# Mutations in a minibinder against a DUF1330 domain-containing protein

An arginine on one of the target's helices held the amino-terminal end of the starting binder, meeting it through backbone hydrogen bonds, side-chain packing and a salt bridge. The target was a DUF1330 domain-containing protein from Pseudomonadota, and the binder was a 67-residue miniprotein. All structures and binding outcomes here were computed, and none was measured.

Target sequence: MENLLQPTGDQVRAFRNRQSGEPIAMLNLLKFKSHATYEDGRDSSLSGREAYALYAKNFREIMEPEGVTILYSGDVRGLLIGHGDDLWDAVALIRYPNTQVMLDMLRNEAYQAAQHHRAAGLEGQLLVECGEGFGF

Starting binder sequence: MSELSDEELRRLPEVQLKAYGSRKAMAEQIRVIAYMILGLEEPVELDPEMTPEEMIAKIREAVRRQQ

Here is the predicted structure of the unmutated complex.
Amino acid sequence: MENLLQPTGDQVRAFRNRQSGEPIAMLNLLKFKSHATYEDGRDSSLSGREAYALYAKNFREIMEPEGVTILYSGDVRGLLIGHGDDLWDAVALIRYPNTQVMLDMLRNEAYQAAQHHRAAGLEGQLLVECGEGFGF
Amino acid sequence: MSELSDEELRRLPEVQLKAYGSRKAMAEQIRVIAYMILGLEEPVELDPEMTPEEMIAKIREAVRRQQ
């Protein structure tokens, strides 16, 4: 699997084609840089995780009032079942009331202004779109 | 509203440049937002040295051609 920072055009097209107005959950599988590296070249003593935390704090402040819920976030500790040789560092499961709320987030200037913290801290990720939950 | 207003689109280069401090990073982020918000399906080339007005005009032309 390849961890990236931004969606491709094809992924965005598929995302938009799946829109239904129903709640979605976004599963974030995150790999942090060891040290934050800012695009503007600023010196920073932050770890990658610490820089990402600045982005995450801003995200929560902006988006929780819009109905977004952090269902879970936590560290990856290892595999109990299966095989893999390059695990993510952390997981965050975020519920959006619908895809439009997520799109509205991207146009929010305060959200945009904090994106450089994400870029500074995150080596890459998978972002997996999940539909409305169901009971097993 | 899912669409960017003319004012939001006009301000986008300024906001991104201030956040990232790099014209290259600014151009890349504007491209991603155009994909996500405006539904642009085909690549649009944004030269980091373009003025904000030039970038916006190029994005609008690309969206128009797609319709």
């Amino acid at each position: 699997m390849e961890n990236l920072l931004q969606p491709t055009g094809d992924q965005v097209r598929a995302f938009r084609n799946r829109q239904s107005g129903e709640p979605i959950a976004m599963l974030n599988l995150l790999k942090f840089k060891s040290h934050a590296t800012y695009e503007d070249g600023r010196d920073s003593s932050l770890s990658g995780r610490e820089a990402y935390a600045l982005y995450a704090k801003n995200f929560r402040e902006i988006m929780e009032p819009e109905g977004v819920t952090i269902l879970y976030s936590g560290d990856v500790r290892g595999l109990l079942i299966g095989h893999g040789d390059d695990l993510w560092d952390a997981v965050a499961l975020i519920r959006y009331p619908n895809t439009q709320v997520m799109l509205d987030m991207l146009r929010n200037e305060a959200y945009q202004a904090a994106q450089h913290h994400r870029a500074a801290g995150l080596e890459g990720q998978l972002l997996v779109e999940c539909g409305e939950g169901f009971g097993f | 509203m899912s669409e960017l207003s003319d004012e939001e689109l006009r301000r986008l280069p300024e906001v991104q440049l201030k956040a990232y401090g790099s014209r290259k990073a600014m151009a890349e982020q504007i491209r991603v937002i155009a994909y996500m918000i405006l539904g642009l399906e085909e690549p649009v080339e944004l030269d980091p040295e373009m003025t904000p007005e030039e970038m916006i005009a190029k994005i609008r032309e690309a969206v128009r051609r797609q319709q």

That arginine was target Arg107. Beyond it, the binder's first helix ran along target Glu109, Gln112, Ala113 and His116, while its second helix reached target Gln6, Val12, Arg16, Leu103 and Leu106. Each candidate was made from the current lead, initially the starting design, and compared with it. Residues below belong to the binder unless marked as the target's.

## Aspartate in place of Glu3, isoleucine in place of Val32

Predicted binding was essentially unchanged, and the lead stayed. In the amino-terminal loop, Asp3 kept the backbone hydrogen bond to target Arg107, a contact that needs no particular side-chain length. In the second helix, Ile32 rested on target Gln6 as valine had.

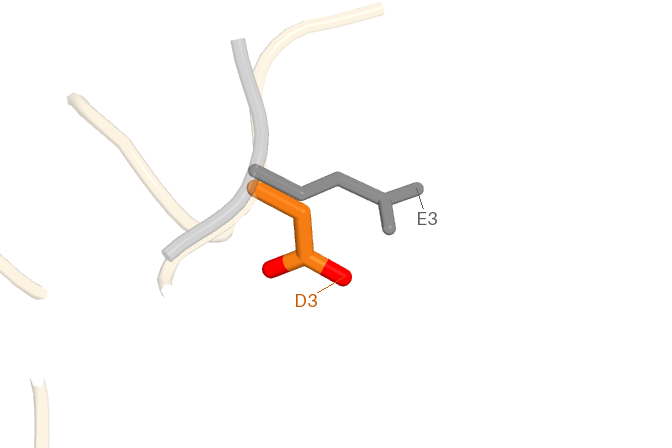
Aspartate in place of Glu3, with the old side chain gray and the new one orange; target residues, blue in these close-ups, are too distant to appear. The close-ups each come from a single predicted structure, whose polar contacts are dashed; the text follows the consensus of the predictions, so the two can differ.

## Methionine in place of Glu8, glutamine in place of Tyr20

This candidate was predicted to bind more weakly, and its placement on the target was uncertain. In the lead's first helix, Glu8 formed a salt bridge with target Arg107, while Tyr20 lay against target Gln115 and His116 and shared a backbone hydrogen bond with target Asp40. Losing either the charge or the ring could have been responsible.

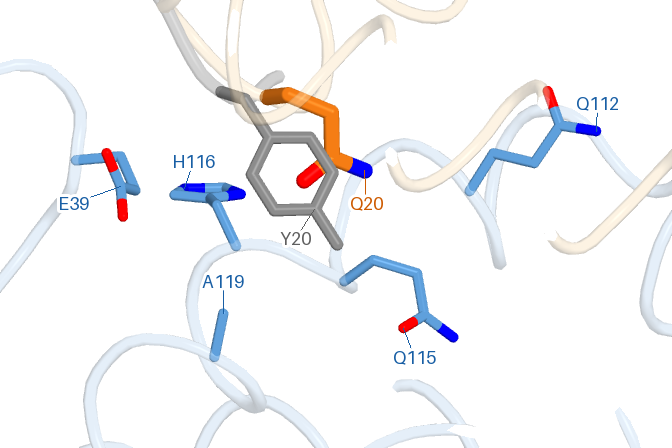
Glutamine in place of Tyr20, with target Glu39, Gln112, Gln115, His116 and Ala119.

## Aspartate in place of Glu3, glutamate in place of Ala19 and Tyr35

The candidate was predicted to bind about as tightly as the lead, which was retained. Glu19, in the first helix, packed against target Ala113 and His116 but lacked alanine's backbone bond to the histidine. Glu35, in the second, gave up tyrosine's packing on target Gly9 and Val12, and Asp3 only grazed target Arg107. New hydrogen bonds from Tyr20 and Ser22 to target Gln115 and Glu39, respectively, may have compensated.

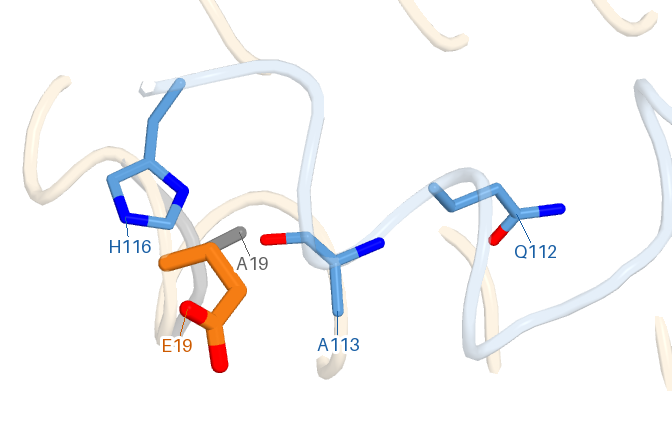
Glutamate in place of Ala19, with target Gln112, Ala113 and His116.

## Isoleucine in place of Gln16, valine in place of Ile37

These mutations were predicted to make binding far tighter, and the candidate became the current lead. In the first helix, Ile16 exchanged glutamine's hydrogen bond to target Gln112 for packing against it. In the second, Val37 still touched target Leu106 but lost a backbone bond to target Arg16. Arg11 gained packing on target Glu109, and Leu12 on target Arg107 and Glu109. The first helix may have settled more snugly against the carbon-rich stems of these polar residues, although neither mutation could be credited alone.

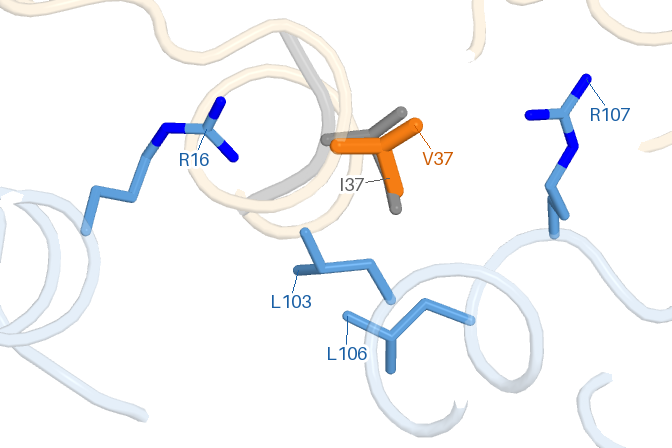
Valine in place of Ile37, with target Arg16, Leu103, Leu106 and Arg107.

## Valine in place of Arg11 and Leu12

Much weaker binding was predicted, with no dependable docked structure. Arg11 had formed a salt bridge with target Glu109, and Leu12 had spanned target Arg107, Glu109 and Gln112. Valine is short, uncharged and less suited to helices, so it probably could fill neither role.

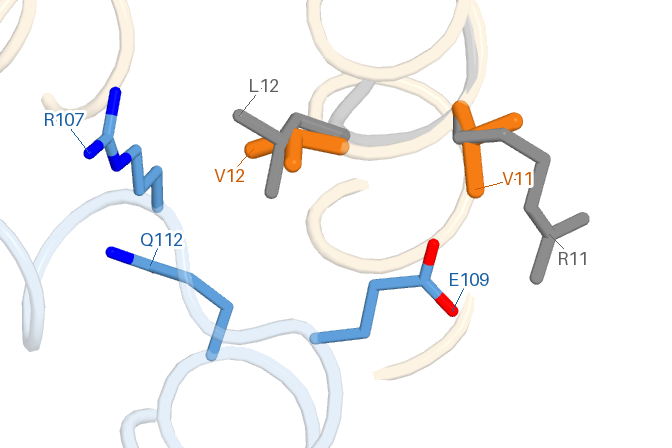
Valine in place of Arg11 and Leu12, with target Arg107, Glu109 and Gln112.

## Glutamine in place of Leu4, isoleucine in place of Tyr20

This pair was predicted to bind much more weakly. In the amino-terminal loop, Gln4 lost leucine's packing on target Arg107, and Glu3 lost its backbone bond there. Ile20 kept contact with target Asp40 and His116 and touched target Glu39, but left target Gln115 and Ala119. Both ends of the first helix thus appeared less well secured.

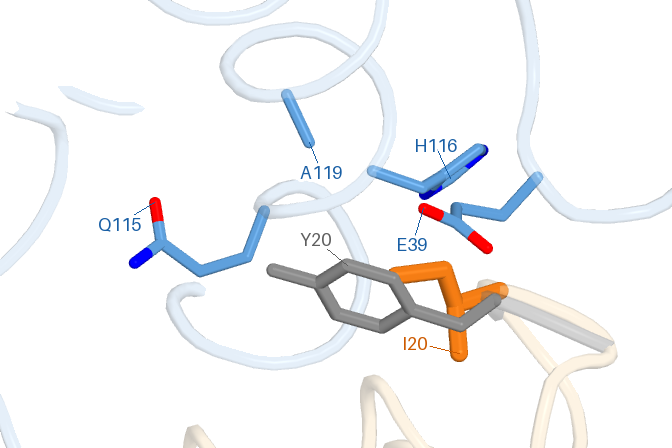
Isoleucine in place of Tyr20, with target Glu39, Gln115, His116 and Ala119.

## Tyrosine in place of Ile16, asparagine in place of Gly21, phenylalanine in place of Gly39

Predicted binding fell sharply, and the binder could not be placed reliably. Ile16 had packed on target Gln112, while the loop glycines at 21 and 39 had only brushed target Asp40 and Arg16, respectively. Added bulk may have crowded the interface or strained turns that relied on glycine's flexibility.

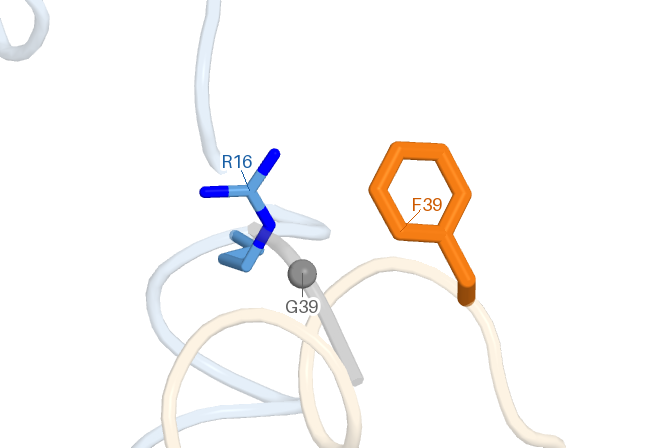
Phenylalanine in place of Gly39, laid onto the earlier design's pose, with target Arg16.

## Aspartate in place of Glu3, histidine in place of Ala19

Little changed in predicted binding, and the lead stood. Asp3 preserved the backbone bond to target Arg107. Like alanine, His19 packed on target Ala113 and His116 and bonded through its backbone to target Arg42, suggesting room for a larger side chain but little reward for one.

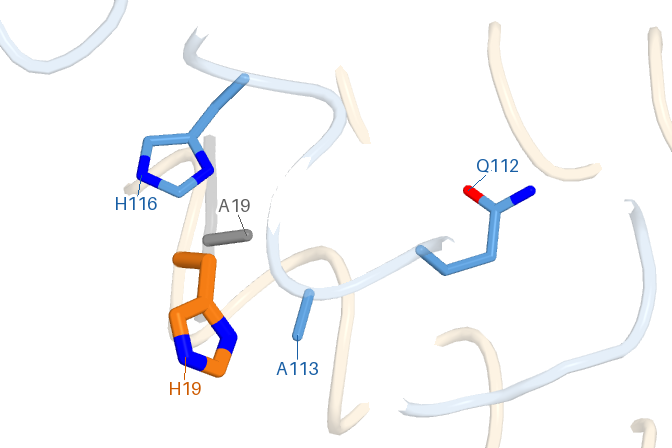
Histidine in place of Ala19, with target Gln112, Ala113 and His116.

## Asparagine in place of Ser2, isoleucine in place of Val32

The candidate was predicted to bind more tightly and was adopted as the current lead. Ser2 had scarcely reached target Arg107, whereas the longer amide of Asn2 hydrogen-bonded to target Gln100. Ile32 remained on target Gln6 but no longer touched target Pro7, and Ala19 gained a backbone bond to target His116. Since Ile32 had appeared earlier without benefit, Asn2 was the likelier contributor, though it was not tested alone.

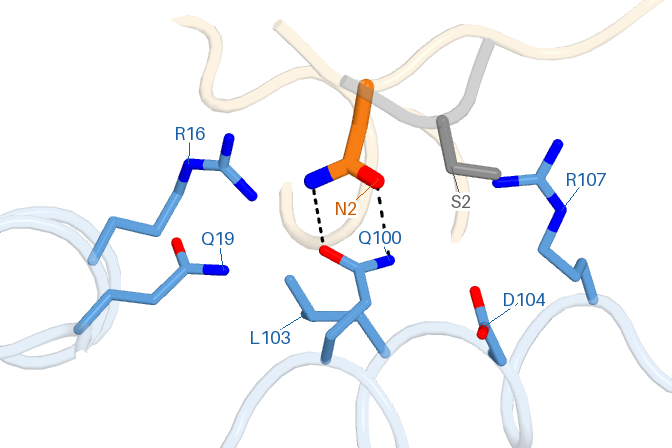
Asparagine in place of Ser2, with target Arg16, Gln19, Gln100, Leu103, Asp104 and Arg107.

## Aspartate in place of Glu3, threonine in place of Asp47

Binding was predicted to be much the same, so neither mutation was carried forward here. Asp3 again maintained the backbone bond to target Arg107. Position 47, in a loop, made no lasting contact with either side chain.

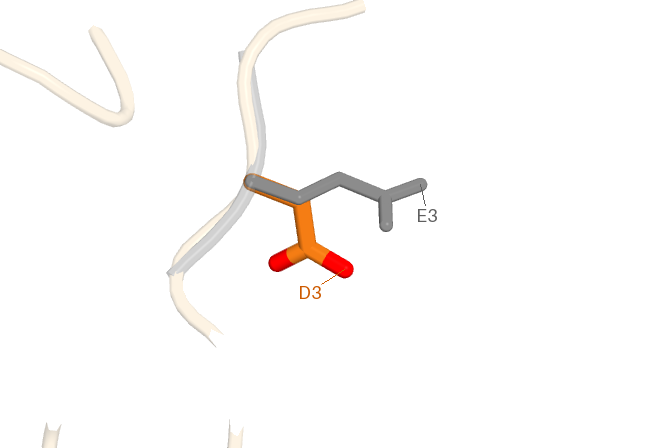
Aspartate in place of Glu3, with no target residue near enough to draw.

## Lysine in place of Arg11, leucine in place of Ile33

This candidate was predicted to bind more weakly despite its conservative mutations. Lys11 retained both the packing and the salt bridge with target Glu109. In the second helix, Leu33 touched target Leu106 instead of target Gln112, and Val37 lost the backbone bond to target Arg16 that it made in this lead. That shift, or lysine's more limited hydrogen bonding, might explain the decline.

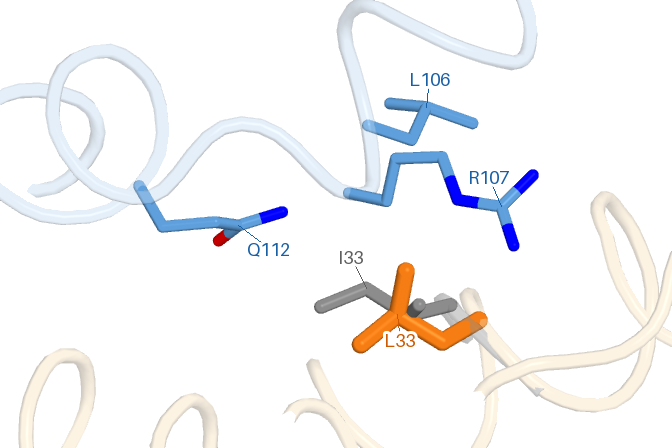
Leucine in place of Ile33, with target Leu106, Arg107 and Gln112.

## Tyrosine in place of Arg11, histidine in place of Tyr20

A large loss of affinity was predicted. Tyr11 lay against target Glu109 but could not form a salt bridge. His20 still packed on target Gln115 and His116 and added hydrogen bonds to target Gln115 and Asp40, yet Ala19 lost its backbone bonds to target Arg42 and His116. The additions apparently did not repay these losses.

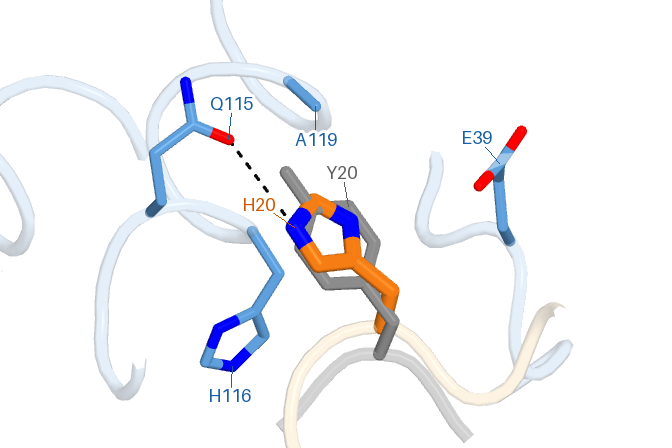
Histidine in place of Tyr20, with target Glu39, Gln115, His116 and Ala119.

## Tyrosine in place of Val15, phenylalanine in place of Tyr20, tyrosine in place of Gly39

The candidate was predicted to bind far more weakly, and no convincing pose emerged. Val15 had nestled among target Glu109, Gln112 and Ala113, where a ring might not fit. Removing the hydroxyl beside target Gln115 and His116, or enlarging the glycine near target Arg16, could also have contributed.

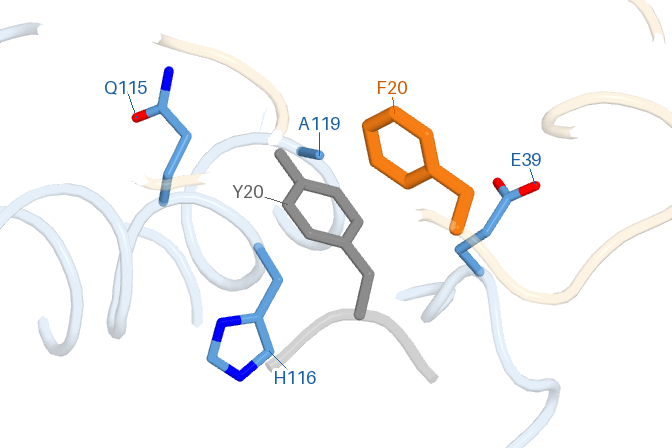
Phenylalanine in place of Tyr20, laid onto the earlier design's pose, with target Glu39, Gln115, His116 and Ala119.

## Aspartate in place of Asn2, glutamine in place of Ile32

Weaker binding was predicted. Asp2 traded the hydrogen bond to target Gln100 for a salt bridge with target Arg16. Gln32 still met target Gln6, but Leu12 and Ile33 both lost contact with target Gln112. An exposed salt bridge competes with water and may have been worth less than the contacts given up.

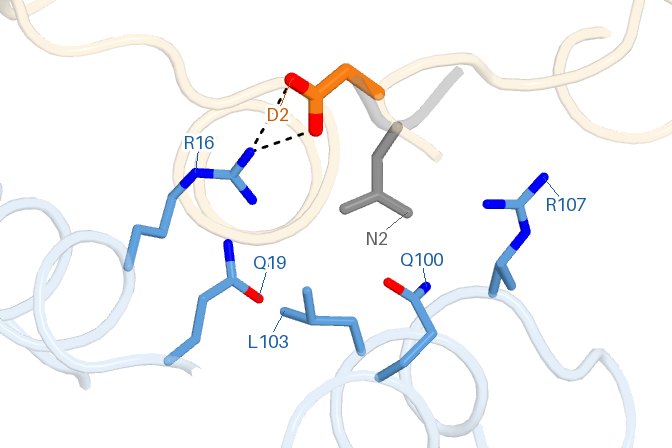
Aspartate in place of Asn2, with target Arg16, Gln19, Gln100, Leu103 and Arg107.

## Glutamine in place of Leu12, tryptophan in place of Gly39

These mutations lowered the predicted affinity. Trp39 reached far beyond glycine, covering target Val12, Phe15, Arg16, Thr99 and Leu103 and bonding through its backbone to the arginine. However, Met36 and Val37 lost their own backbone bonds to that arginine, and Met36 left target Leu103. Gln12 kept only target Gln112 among leucine's partners. The ring seemed to displace existing contacts while the first helix loosened.

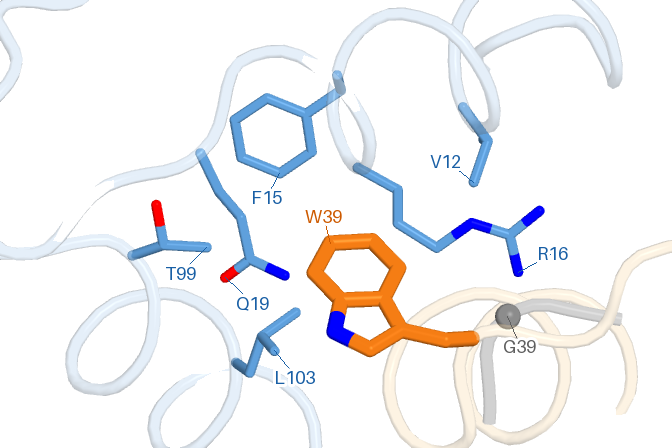
Tryptophan in place of Gly39, with target Val12, Phe15, Arg16, Gln19, Thr99 and Leu103.

## Tyrosine in place of Arg11, phenylalanine in place of Tyr20

Here the binder was predicted to bind much more weakly. Phe20 preserved tyrosine's packing and also reached target Ala119 and Asp40. Tyr11 again lacked the salt bridge to target Glu109, Leu12 drew away from that glutamate, and Ala19 lost its backbone bonds. The lost charge was a plausible cause, but position 20 had changed too.

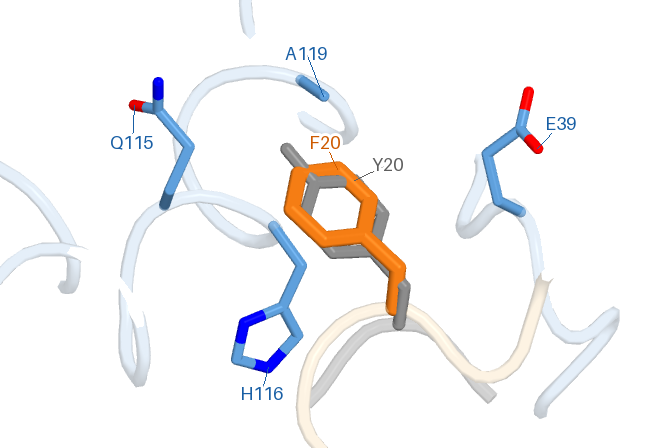
Phenylalanine in place of Tyr20, with target Glu39, Gln115, His116 and Ala119.

## Lysine in place of Glu3, glycine in place of Arg11

Predicted affinity dropped steeply. Lys3 lost the backbone bond to target Arg107, perhaps through repulsion between like charges. Gly11 had no side chain to pack or pair with target Glu109 and may also have destabilized the helix.

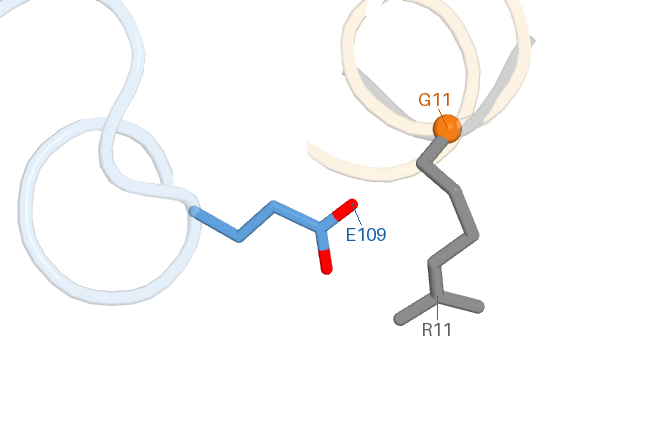
Glycine in place of Arg11, with target Glu109.

## Aspartate in place of Glu3, glutamate in place of Tyr35, threonine in place of Asp47

This candidate was predicted to bind more tightly and became the current lead. Asp3 held its backbone bond to target Arg107, and Thr47 stayed clear of the target. Those mutations together had been neutral on the same lead, which pointed to Glu35. Yet it only skimmed target Val12 where tyrosine had packed on target Gly9, so the contacts did not explain the gain. It had also brought no net benefit in an earlier combination.

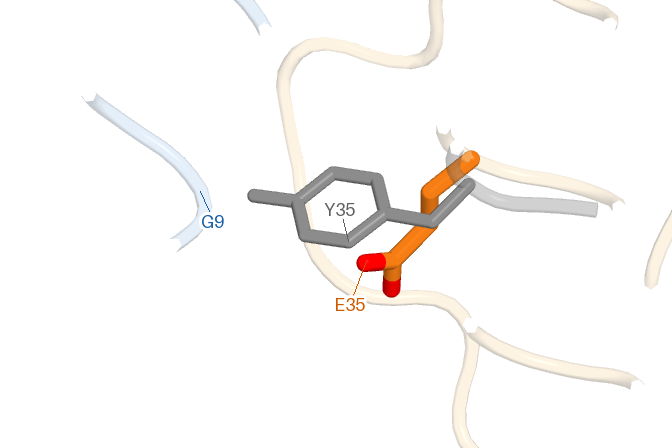
Glutamate in place of Tyr35, with target Gly9.

## Phenylalanine in place of Leu12, leucine in place of Gly39

Binding was predicted to be far weaker, and the lead remained. Phe12 touched target Arg107 but lost target Glu109 and Gln112, suggesting that a flat ring fitted less well than branched leucine. Leu39 added packing on target Arg16, while Ala19 lost its backbone bond to target Arg42.

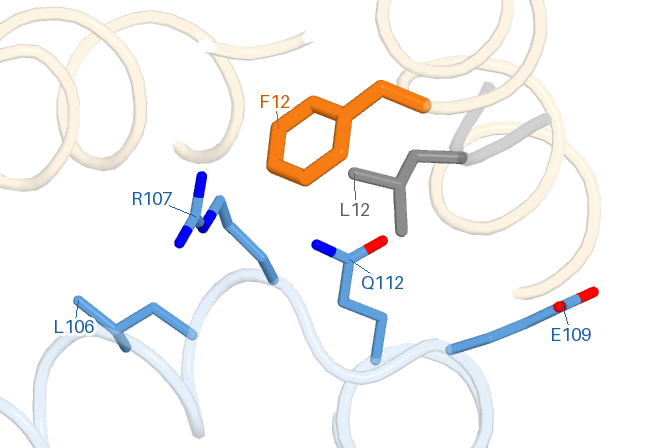
Phenylalanine in place of Leu12, with target Leu106, Arg107, Glu109 and Gln112.

## The final design

The best design carried Asn2, Asp3, Ile16, Ile32, Glu35, Val37 and Thr47. It was predicted to bind far more tightly than the starting design, with a confidently modelled interface.

Final binder sequence: MNDLSDEELRRLPEVILKAYGSRKAMAEQIRIIAEMVLGLEEPVELTPEMTPEEMIAKIREAVRRQQ

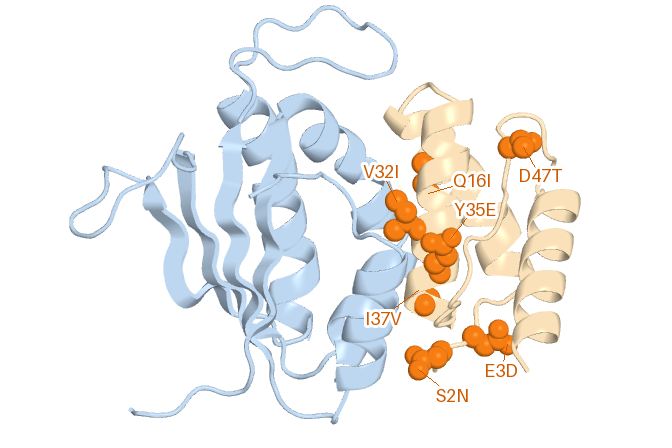
The final complex, with the target pale blue, the binder pale orange and side chains that differ from the start as orange spheres.

## What the target wanted from a binder

The predictions favored a first helix fitted closely to the target's surface from Arg107 to His116. Charge complementarity came from Glu8 opposite target Arg107 and Arg11 opposite target Glu109. Aliphatic side chains at 4, 12, 15, 16 and 33 packed along this largely polar stretch, and Tyr20 lay against target Gln115 and His116. On the other side, Met36, which was never varied, covered target Val12, Phe15, Leu103 and Leu106 and joined Val37 in backbone bonds to target Arg16.

At the edges, the predictions favored a neutral amide at 2, facing target Gln100, and glutamate at 35 in the final context. They tolerated either acid at 3, larger residues at 19, valine or isoleucine at 32, and threonine at 47. Every candidate that replaced Arg11, Leu12, Tyr20 or Gly39 was predicted to bind more weakly, as were those with tyrosine at 15 or 16. These mutations always came with others, so their individual costs remained uncertain, but the predictions argued against removing the paired charges or adding bulk where the helices already fitted.